Q: The target is a HicA-family addiction module toxin from Candidatus Thiodiazotropha endoloripes, and the binder is a nanobody.

Target sequence: MDYDELVARLEQSGNNTRCNDLKAWLEDAGFNLKQGKGNHFVITHPQIDGFTTGSFDCGHGTNKPVKKPYITKILNHIVKRYEEEIRNYLESKK

Starting nanobody, numbered sequentially along the chain: QVQLQESGGGLVQPGGSLRLSCAASGTILSRYETGWYRQAPGKERELVASIFGDGVPFYAESVEGRFTISRDNVKNTLYLQMNSLKPEDTAMYYCRDFYDGSWGQGTQVTVSS

Here is the predicted structure of the unmutated complex.
């Protein structure tokens, strides 16, 4: 998966992004997901100095949709904010 | 150990204002995303507003333009200014430390005529 594909998936998701899909997309882009209490996940990226952590909640149950405010937040304040770093990470995996 | 104490809730008429506070200890609010959630009876908790470590805010669509999140890094305190309150804003309001997902005890906001 490349950076432009990641952005396109998040932009198209609305309320349809499933928890497991979001986790997989973020992990493929080099993010680590720390599970906090309950269905809370903290997003870190070991390859980005000074990364400002973000988070999201999955719905209660198996593979529930992630609510749109989290998708919008992740897209605009994490994925787009660190575009160059994510592109560099994905290129380095080749 | 993270401890979060909300205050500032109460009963207010529609169109009124309230300011919520969340005093934190055992964490540094400016290091991580922190925010406010709310839970109305019979509903799941929902994100209302958050603020990133660098001060950039995020608002749920239902409150944008009416609520303002802020942080005082010296006092290690998170605030939520709520203006133009509506009956649908009635809920228990919680602050949350996003480092491990710890919750405060909550403060009740009731908007009723």
């Amino acid at each position: 998966m490349d950076y432009d594909e990641l952005v396109a998936r998040l932009e198209q998701s609305g309320n349809n992004t499933r928890c497991n899909d979001l986790k997989a997309w973020l992990e493929d882009a080099g993010f680590n997901l720390k599970q906090g209490k309950g269905n809370h996940f903290v997003i870190t990226h070991p390859q980005i100095d000074g990364f400002t952590t973000g988070s999201f909640d999955c719905g209660h149950g198996t593979n529930k949709p992630v609510k749109k405010p989290y998708i919008t937040k992740i897209l605009n304040h994490i994925v787009k904010r660190y575009e160059e770093e994510i592109r560099n990470y994905l290129e380095s995996k080749k | 150990q993270v401890q979060l104490q909300e205050s500032g809730g109460g009963l207010v008429q529609p169109g009124g204002s309230l300011r919520l506070s969340c005093a934190a200890s055992g964490t540094i609010l400016s290091r991580y995303e922190t925010g406010w959630y709310r839970q109305a009876p019979g509903k799941e908790r929902e994100l209302v507003a958050s603020i990133f470590g660098d001060g950039v805010p995020f608002y749920a669509e239902s409150v944008e333009g009416r609520f303002t999140i802020s942080r005082d890094n010296v006092k290690n305190t998170l605030y939520l200014q709520m203006n133009s309150l509506k009956p649908e804003d009635t809920a228990m309001y919680y602050c949350r430390d996003f480092y491990d997902g710890s919750w405060g005890q909550g403060t009740q906001v009731t908007v009723s005529s």

A: All structures and outcomes here are predictions from a structural model, plausible but not verified by measurement.

Q: The first trial is F52V/Y99M/S102R, spanning CDR2 and CDR3. How does it fare?

A: It ranks worse than the starting design, which remains the baseline. Originally, the binder's Phe52 rests against the target's Thr52, Lys73 and His77, its Tyr99 backbone hydrogen-bonds to Lys34, and its Ser102 hydrogen-bonds to Lys37. The mutant has no reliable modelled arrangement. Losing the aromatic ring or bringing arginine near a lysine could each be costly.

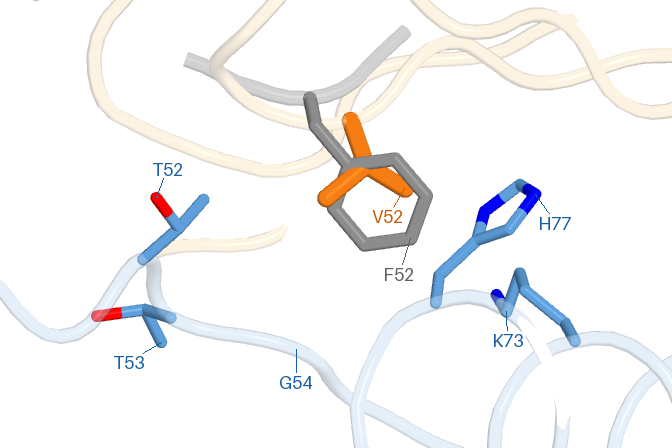
F52V near the target's Thr52, Lys73 and His77, with the old side chain gray, the new one orange and target residues blue. Dashes in these pictures mark polar contacts in a single prediction; the text goes by what most predictions agree on, which may be fewer bonds.

Q: What about F58S/G101P?

A: Computed binding goes down. In the baseline, the binder's Phe58 in CDR2 covers the target's Pro69, Thr72, Lys73 and His77, while Gly101 in CDR3 grazes Lys37 and His40. The pair removes a ring and stiffens a loop, but the mutant's placement is too uncertain to tell which matters.

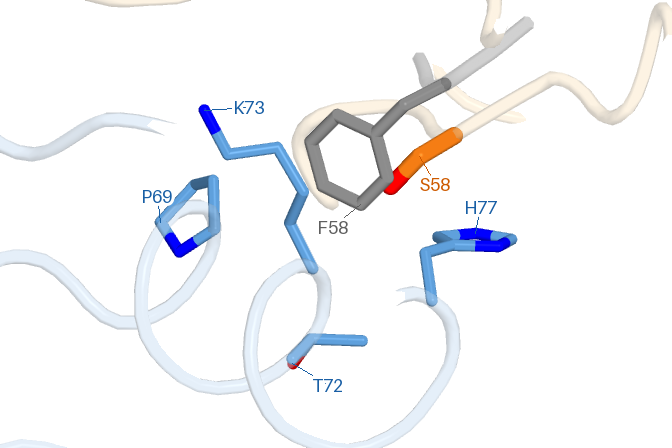
F58S beside the target's Pro69, Thr72, Lys73 and His77.

Q: And D100H alone, in CDR3?

A: It is predicted to be deleterious. The binder's Asp100 makes a backbone-to-backbone hydrogen bond with the target's Lys37. Histidine could in principle do the same, but no dependable complex emerges, and the contacts leave the result unexplained.

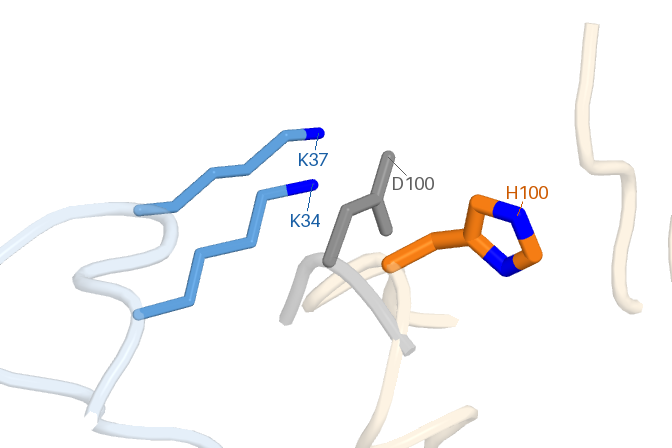
D100H with the target's Lys34 and Lys37.

Q: What does F58Y/S102Y do?

A: The pair is predicted to be neutral, so the baseline stays. The binder's Tyr58 keeps only the target's Lys73 from the patch that phenylalanine covered, and Tyr102 leans on Lys37 where serine made a hydrogen bond. The binder's framework Leu47 also leaves the target's Tyr70. The broad contact at position 58 therefore looks dispensable, unless Tyr102 compensates.

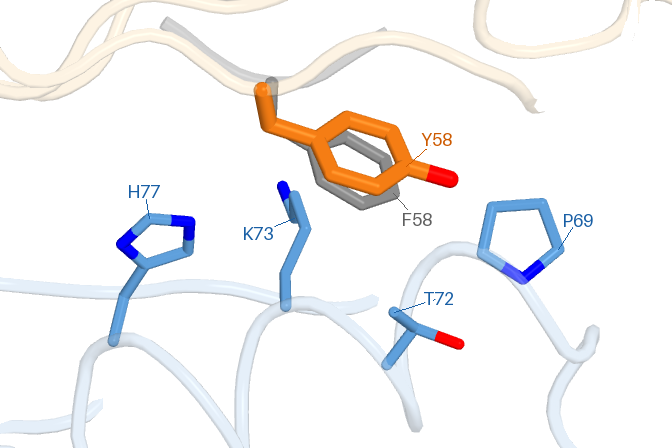
F58Y beside the target's Pro69, Thr72, Lys73 and His77.

Q: How does F52L/S102R compare?

A: It ranks worse, with no trustworthy placement on the target. Leucine is hydrophobic but lacks the flat face that the binder's Phe52 offers the target's Lys73 and His77. Arginine again replaces the serine bonded to the target's Lys37, so the two possible causes remain entangled.

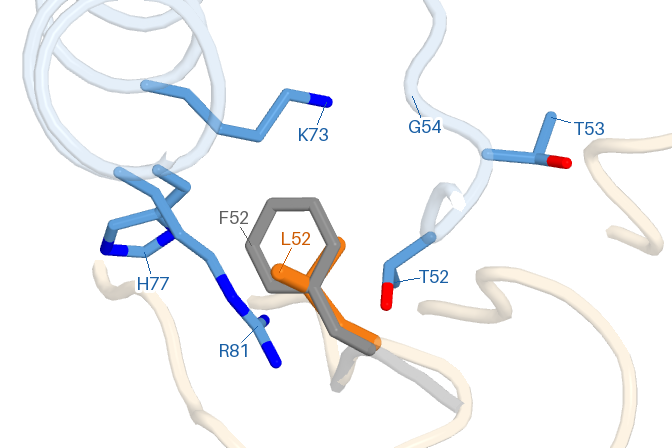
F52L among the target's Thr52, Lys73, His77 and Arg81.

Q: Next is V56I/G101Y, in CDR2 and CDR3.

A: This is predicted to destabilize the complex. The binder's Val56 only brushes the target's His77, as Gly101 does Lys37 and His40. Both mutations add bulk and might crowd these spots, though the modelled complex is too uncertain to show it.

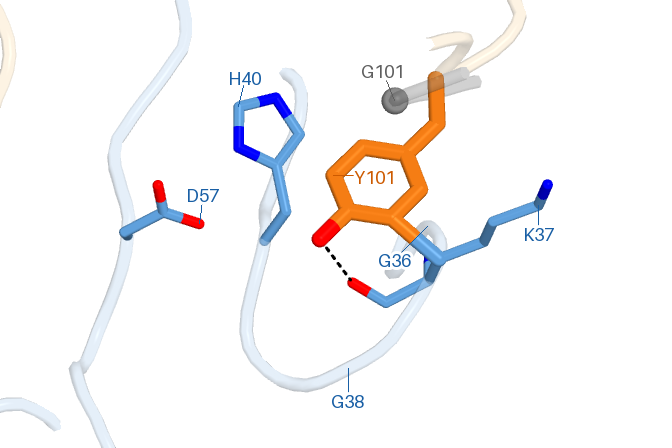
G101Y near the target's Gly36, Lys37, His40 and Asp57.

Q: What happens with V56G/F58S/F98G?

A: Computed binding goes up, and this becomes the baseline. The binder's Gly56 still just skims the target's His77, and Ser58 only skims Lys73 and His77. In CDR3, Gly98 gives up phenylalanine's contacts with the target's His40 and Ser55, including a backbone hydrogen bond to His40, and lies loosely by Val42.

The gains appear elsewhere. The binder's Glu33 adds a backbone hydrogen bond to the target's Thr53 and contact with Gly54, and Leu47 reaches Lys73, although the binder's Tyr37 loses its hydrogen bond to Tyr70. Shedding bulk may let the nanobody settle differently, but no single mutation can take the credit.

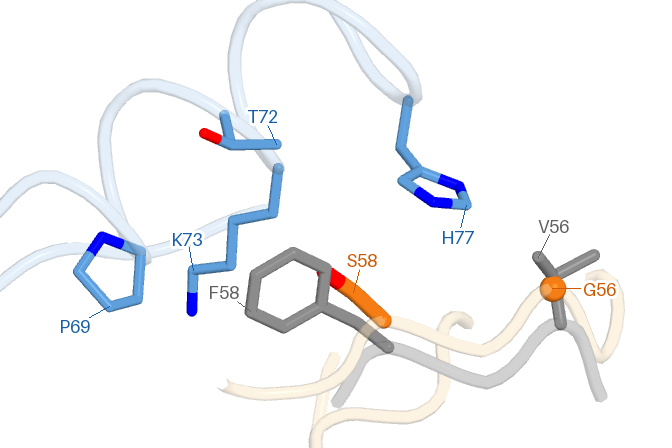
F58S and V56G with the target's Pro69, Thr72, Lys73 and His77.

Q: From there, what of F52Y/G53A/G98F?

A: It ranks far worse and yields no credible complex. The baseline's Phe52 now nestles among the target's Thr52, Thr53, Lys73, His77 and Ile78, while Gly53 and Gly98 sit lightly by Thr52 and Val42, respectively. An added hydroxyl at 52 or the restored ring at 98 may not fit this arrangement.

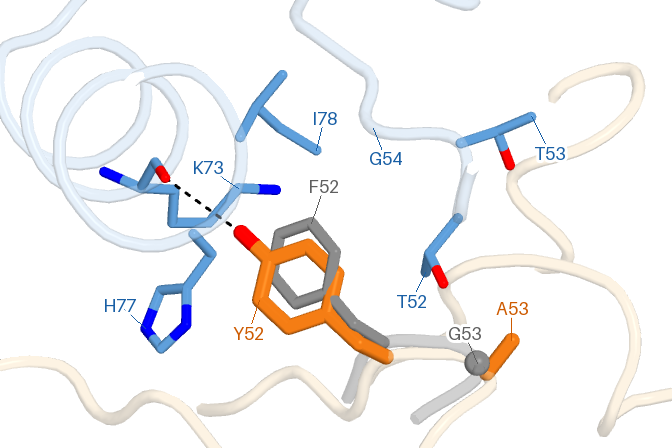
F52Y and G53A near the target's Thr52, Thr53, Lys73, His77 and Ile78.

Q: How does D100H do on this baseline?

A: Here it is predicted to be beneficial, and it is carried forward. His100 keeps the backbone hydrogen bond to the target's Lys37, while the binder's Tyr37, Leu47 and Ser58 gain contact with the target's Tyr70, Pro69 and Lys73, respectively. The histidine side chain makes no evident new interaction, so the benefit may be indirect. The same mutation ranked worse earlier, showing that its effect depends on the surrounding sequence.

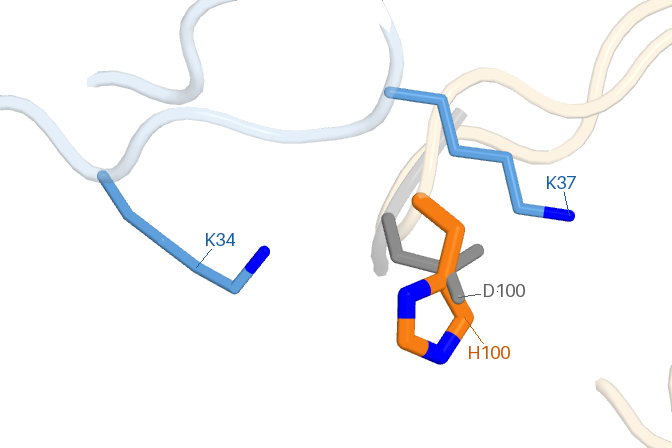
D100H alongside the target's Lys34 and Lys37.

Q: What about Y32L/S50L, in CDR1 and CDR2?

A: They are predicted to be severely damaging. The binder's Tyr32 lies against the target's Thr53, and Ser50 hydrogen-bonds to Lys73. The mutant cannot be placed reliably, but a leucine at 50 cannot make that side-chain bond and could crowd the lysine's charged tip.

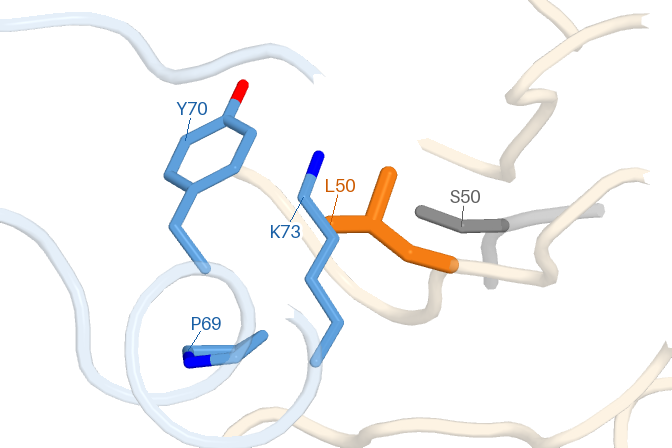
S50L by the target's Pro69, Tyr70 and Lys73.

Q: And P57T/G101P?

A: This pair is predicted to stabilize the complex and joins the baseline. In CDR2, Thr57 keeps proline's backbone hydrogen bond to the target's His77. Pro101 sits snugly against the target's His40, which glycine only grazed. The binder's Tyr99 moves from resting on Lys34 to Val42 and Thr53, while Tyr32 leaves Thr53 and Glu33 loses its close packing with Lys73. Proline may help shape CDR3, though it also appeared in a pair that ranked worse.

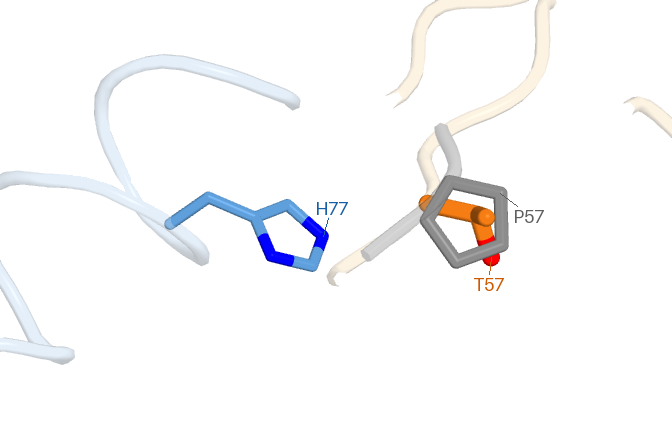
P57T next to the target's His77.

Q: What does E33D do in CDR1?

A: Computed binding goes down sharply. Like glutamate, Asp33 hydrogen-bonds to the backbone and side chain of the target's Ser55, touches Gly54 and forms a salt bridge with Lys73. Yet the binder's Tyr37 loses the target's Tyr70, Arg96 its hydrogen bond to His40, and Tyr99 its contact with Thr53. The shorter side chain probably keeps its partners by pulling the rest of the interface out of position.

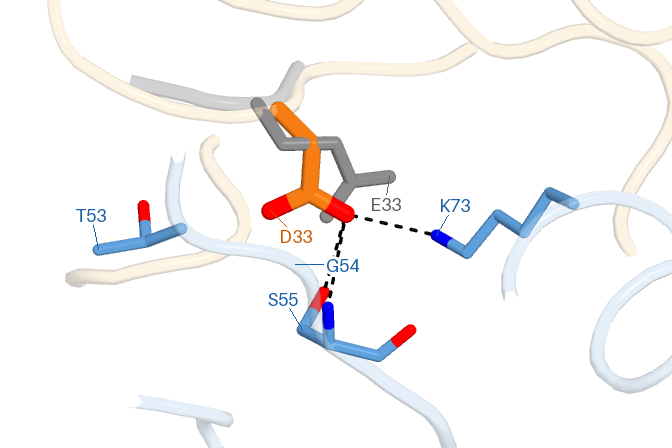
E33D with the target's Thr53, Gly54, Ser55 and Lys73.

Q: How does F52I/Y99E/P101A fare?

A: It ranks far worse. The binder's Ile52 keeps the target's His77 but trades Lys73 and Ile78 for Thr52 and Arg81. Glu99 hardly reaches Val42 and Thr53, where tyrosine rested, while Ala101 still contacts His40. The binder's Ser50 and Ser58 gain contacts with His77 and Glu33 with Lys73, but Thr57 loses its backbone bond to His77. The new contacts apparently cannot make up for the lost rings.

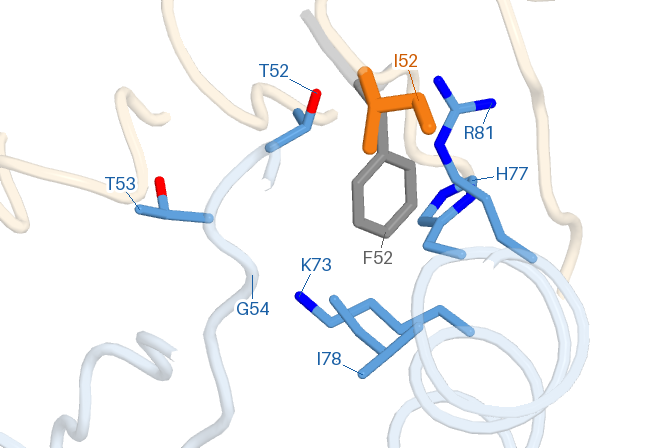
F52I among the target's Thr52, Lys73, His77, Ile78 and Arg81.

Q: What about G53A/R96N, in CDR2 and CDR3?

A: The pair is predicted to be advantageous and becomes the baseline. Ala53, like glycine, makes only faint contact with the target's Thr52. Asn96 keeps arginine's hydrogen bond to the target's His40 but gives up the packing there and the salt bridge with Asp57.

The binder's Tyr37 now meets His40, and the backbones of Arg31 and Glu33 gain hydrogen bonds to the target's Thr52 and Thr53. Meanwhile, Gly98 loses a backbone bond to His40, and Tyr99 leaves Val42 and Thr53. A smaller polar residue at 96 may make room around His40, though its effect is not separated from that of Ala53.

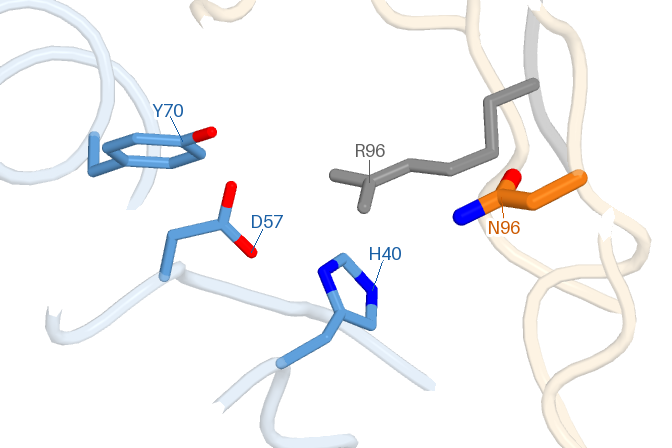
R96N near the target's His40, Asp57 and Tyr70.

Q: And F52Y/Y99P?

A: This is predicted to be strongly deleterious, and no convincing complex forms in the model. The binder's Phe52 had rested on the target's Lys73, His77 and Ile78, where a hydroxyl may be hard to accommodate. Proline at 99 restricts the backbone and removes its amide hydrogen, which could disrupt the bond that Tyr99 makes to the target's Lys34.

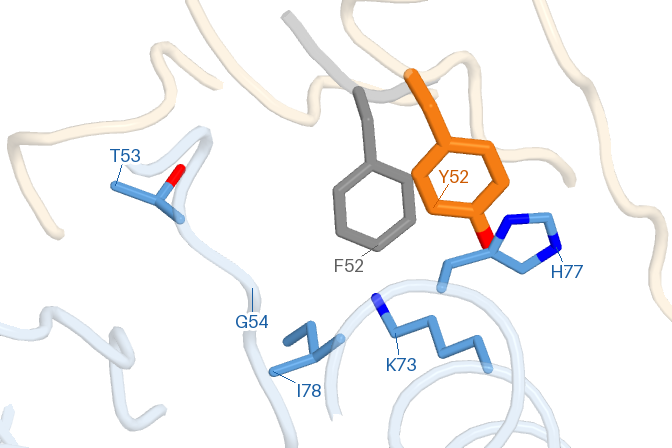
F52Y beside the target's Lys73, His77 and Ile78.

Q: What happens with A53L/P101F?

A: Computed binding goes down. The binder's Leu53 gains packing and a backbone hydrogen bond with the target's Thr52, and Phe101 keeps proline's His40 and Val42 contacts while exchanging Gly36 for Ser55. The binder's Phe52, Tyr99 and His100 also gain contacts. However, Arg31 loses its bond to Thr52, Tyr37 its bond to Ser55, and framework Arg45 its salt bridge with Asp57. The added bulk seems to displace more valuable polar interactions.

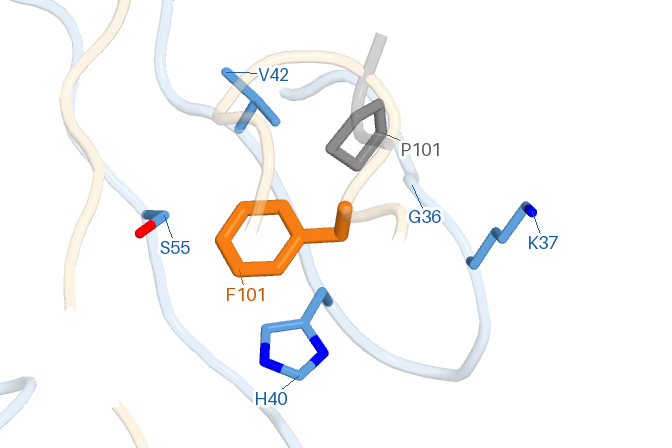
P101F with the target's Gly36, His40, Val42 and Ser55.

Q: How does A53Q/G56P/Y99N do?

A: It ranks far worse. The binder's Gln53 lies against the target's Thr52 and bonds to the Thr53 backbone, Asn99 adds a side-chain bond to Lys34, and Pro56 remains marginal at His77. The binder's Glu44 also reaches Gly59. But Arg31 loses its bond to Thr52, Glu33 its bond to the Ser55 backbone, and Phe52 its contact with Ile78. A larger residue at 53 or a stiffer CDR2 may unsettle these anchors.

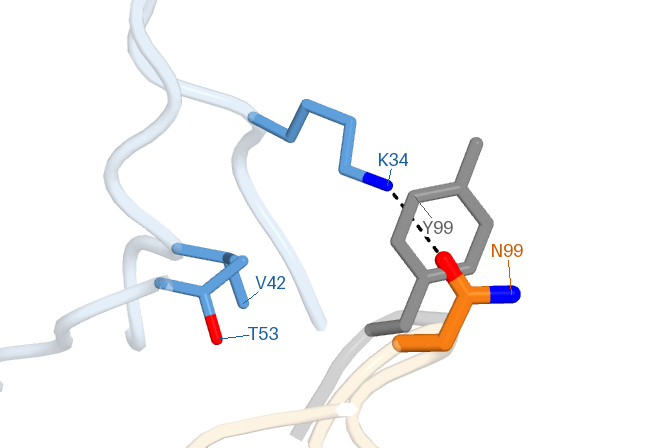
Y99N near the target's Lys34, Val42 and Thr53.

Q: Which design ranks best overall?

A: The one carrying G53A/V56G/P57T/F58S/R96N/F98G/D100H/G101P. It ranks far better than the start, and its interface is predicted with confidence.

Final sequence: QVQLQESGGGLVQPGGSLRLSCAASGTILSRYETGWYRQAPGKERELVASIFADGGTSYAESVEGRFTISRDNVKNTLYLQMNSLKPEDTAMYYCNDGYHPSWGQGTQVTVSS

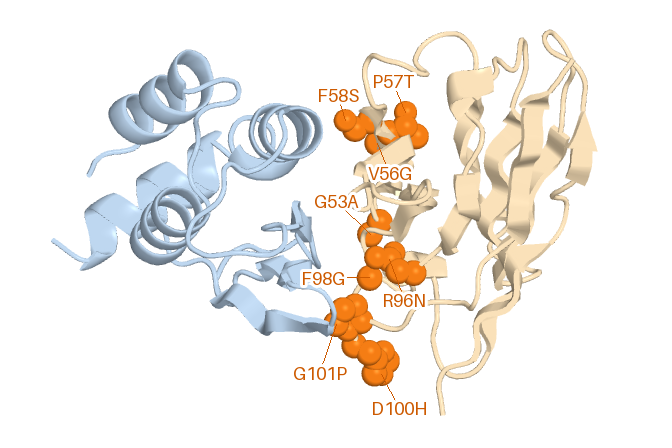
The whole final complex, with the target pale blue, the binder pale orange and side chains that differ from the start as orange spheres.

Q: What does this target want from a binder?

A: The predictions favor glutamate at binder position 33, long enough to link the target's Ser55 and Lys73 where aspartate fares much worse. They also favor phenylalanine at 52 against Lys73, His77 and Ile78. Every design replacing it ranks worse, although always alongside other mutations.

Around these, the favored design has a small polar Ser50 bonding to the target's Lys73, and an acidic Asp54 pairing with Arg81. Its framework matters too: Leu47 covers the target's Pro69, Tyr70 and Lys73, Tyr37 meets His40, Ser55 and Tyr70, and Arg45 pairs with Asp57. In CDR3, the binder's Asn96 and Pro101 engage the target's His40, while the backbones of Gly98 and Tyr99 bond to Thr53 and Lys34.

The predictions lean toward compact residues at binder positions 53, 56, 58, 96, 98 and 101, mostly on the evidence of combined mutations. They argue against shortening Glu33, replacing Phe52 or Tyr99, and adding bulk that gains local contacts at the expense of existing hydrogen bonds and salt bridges.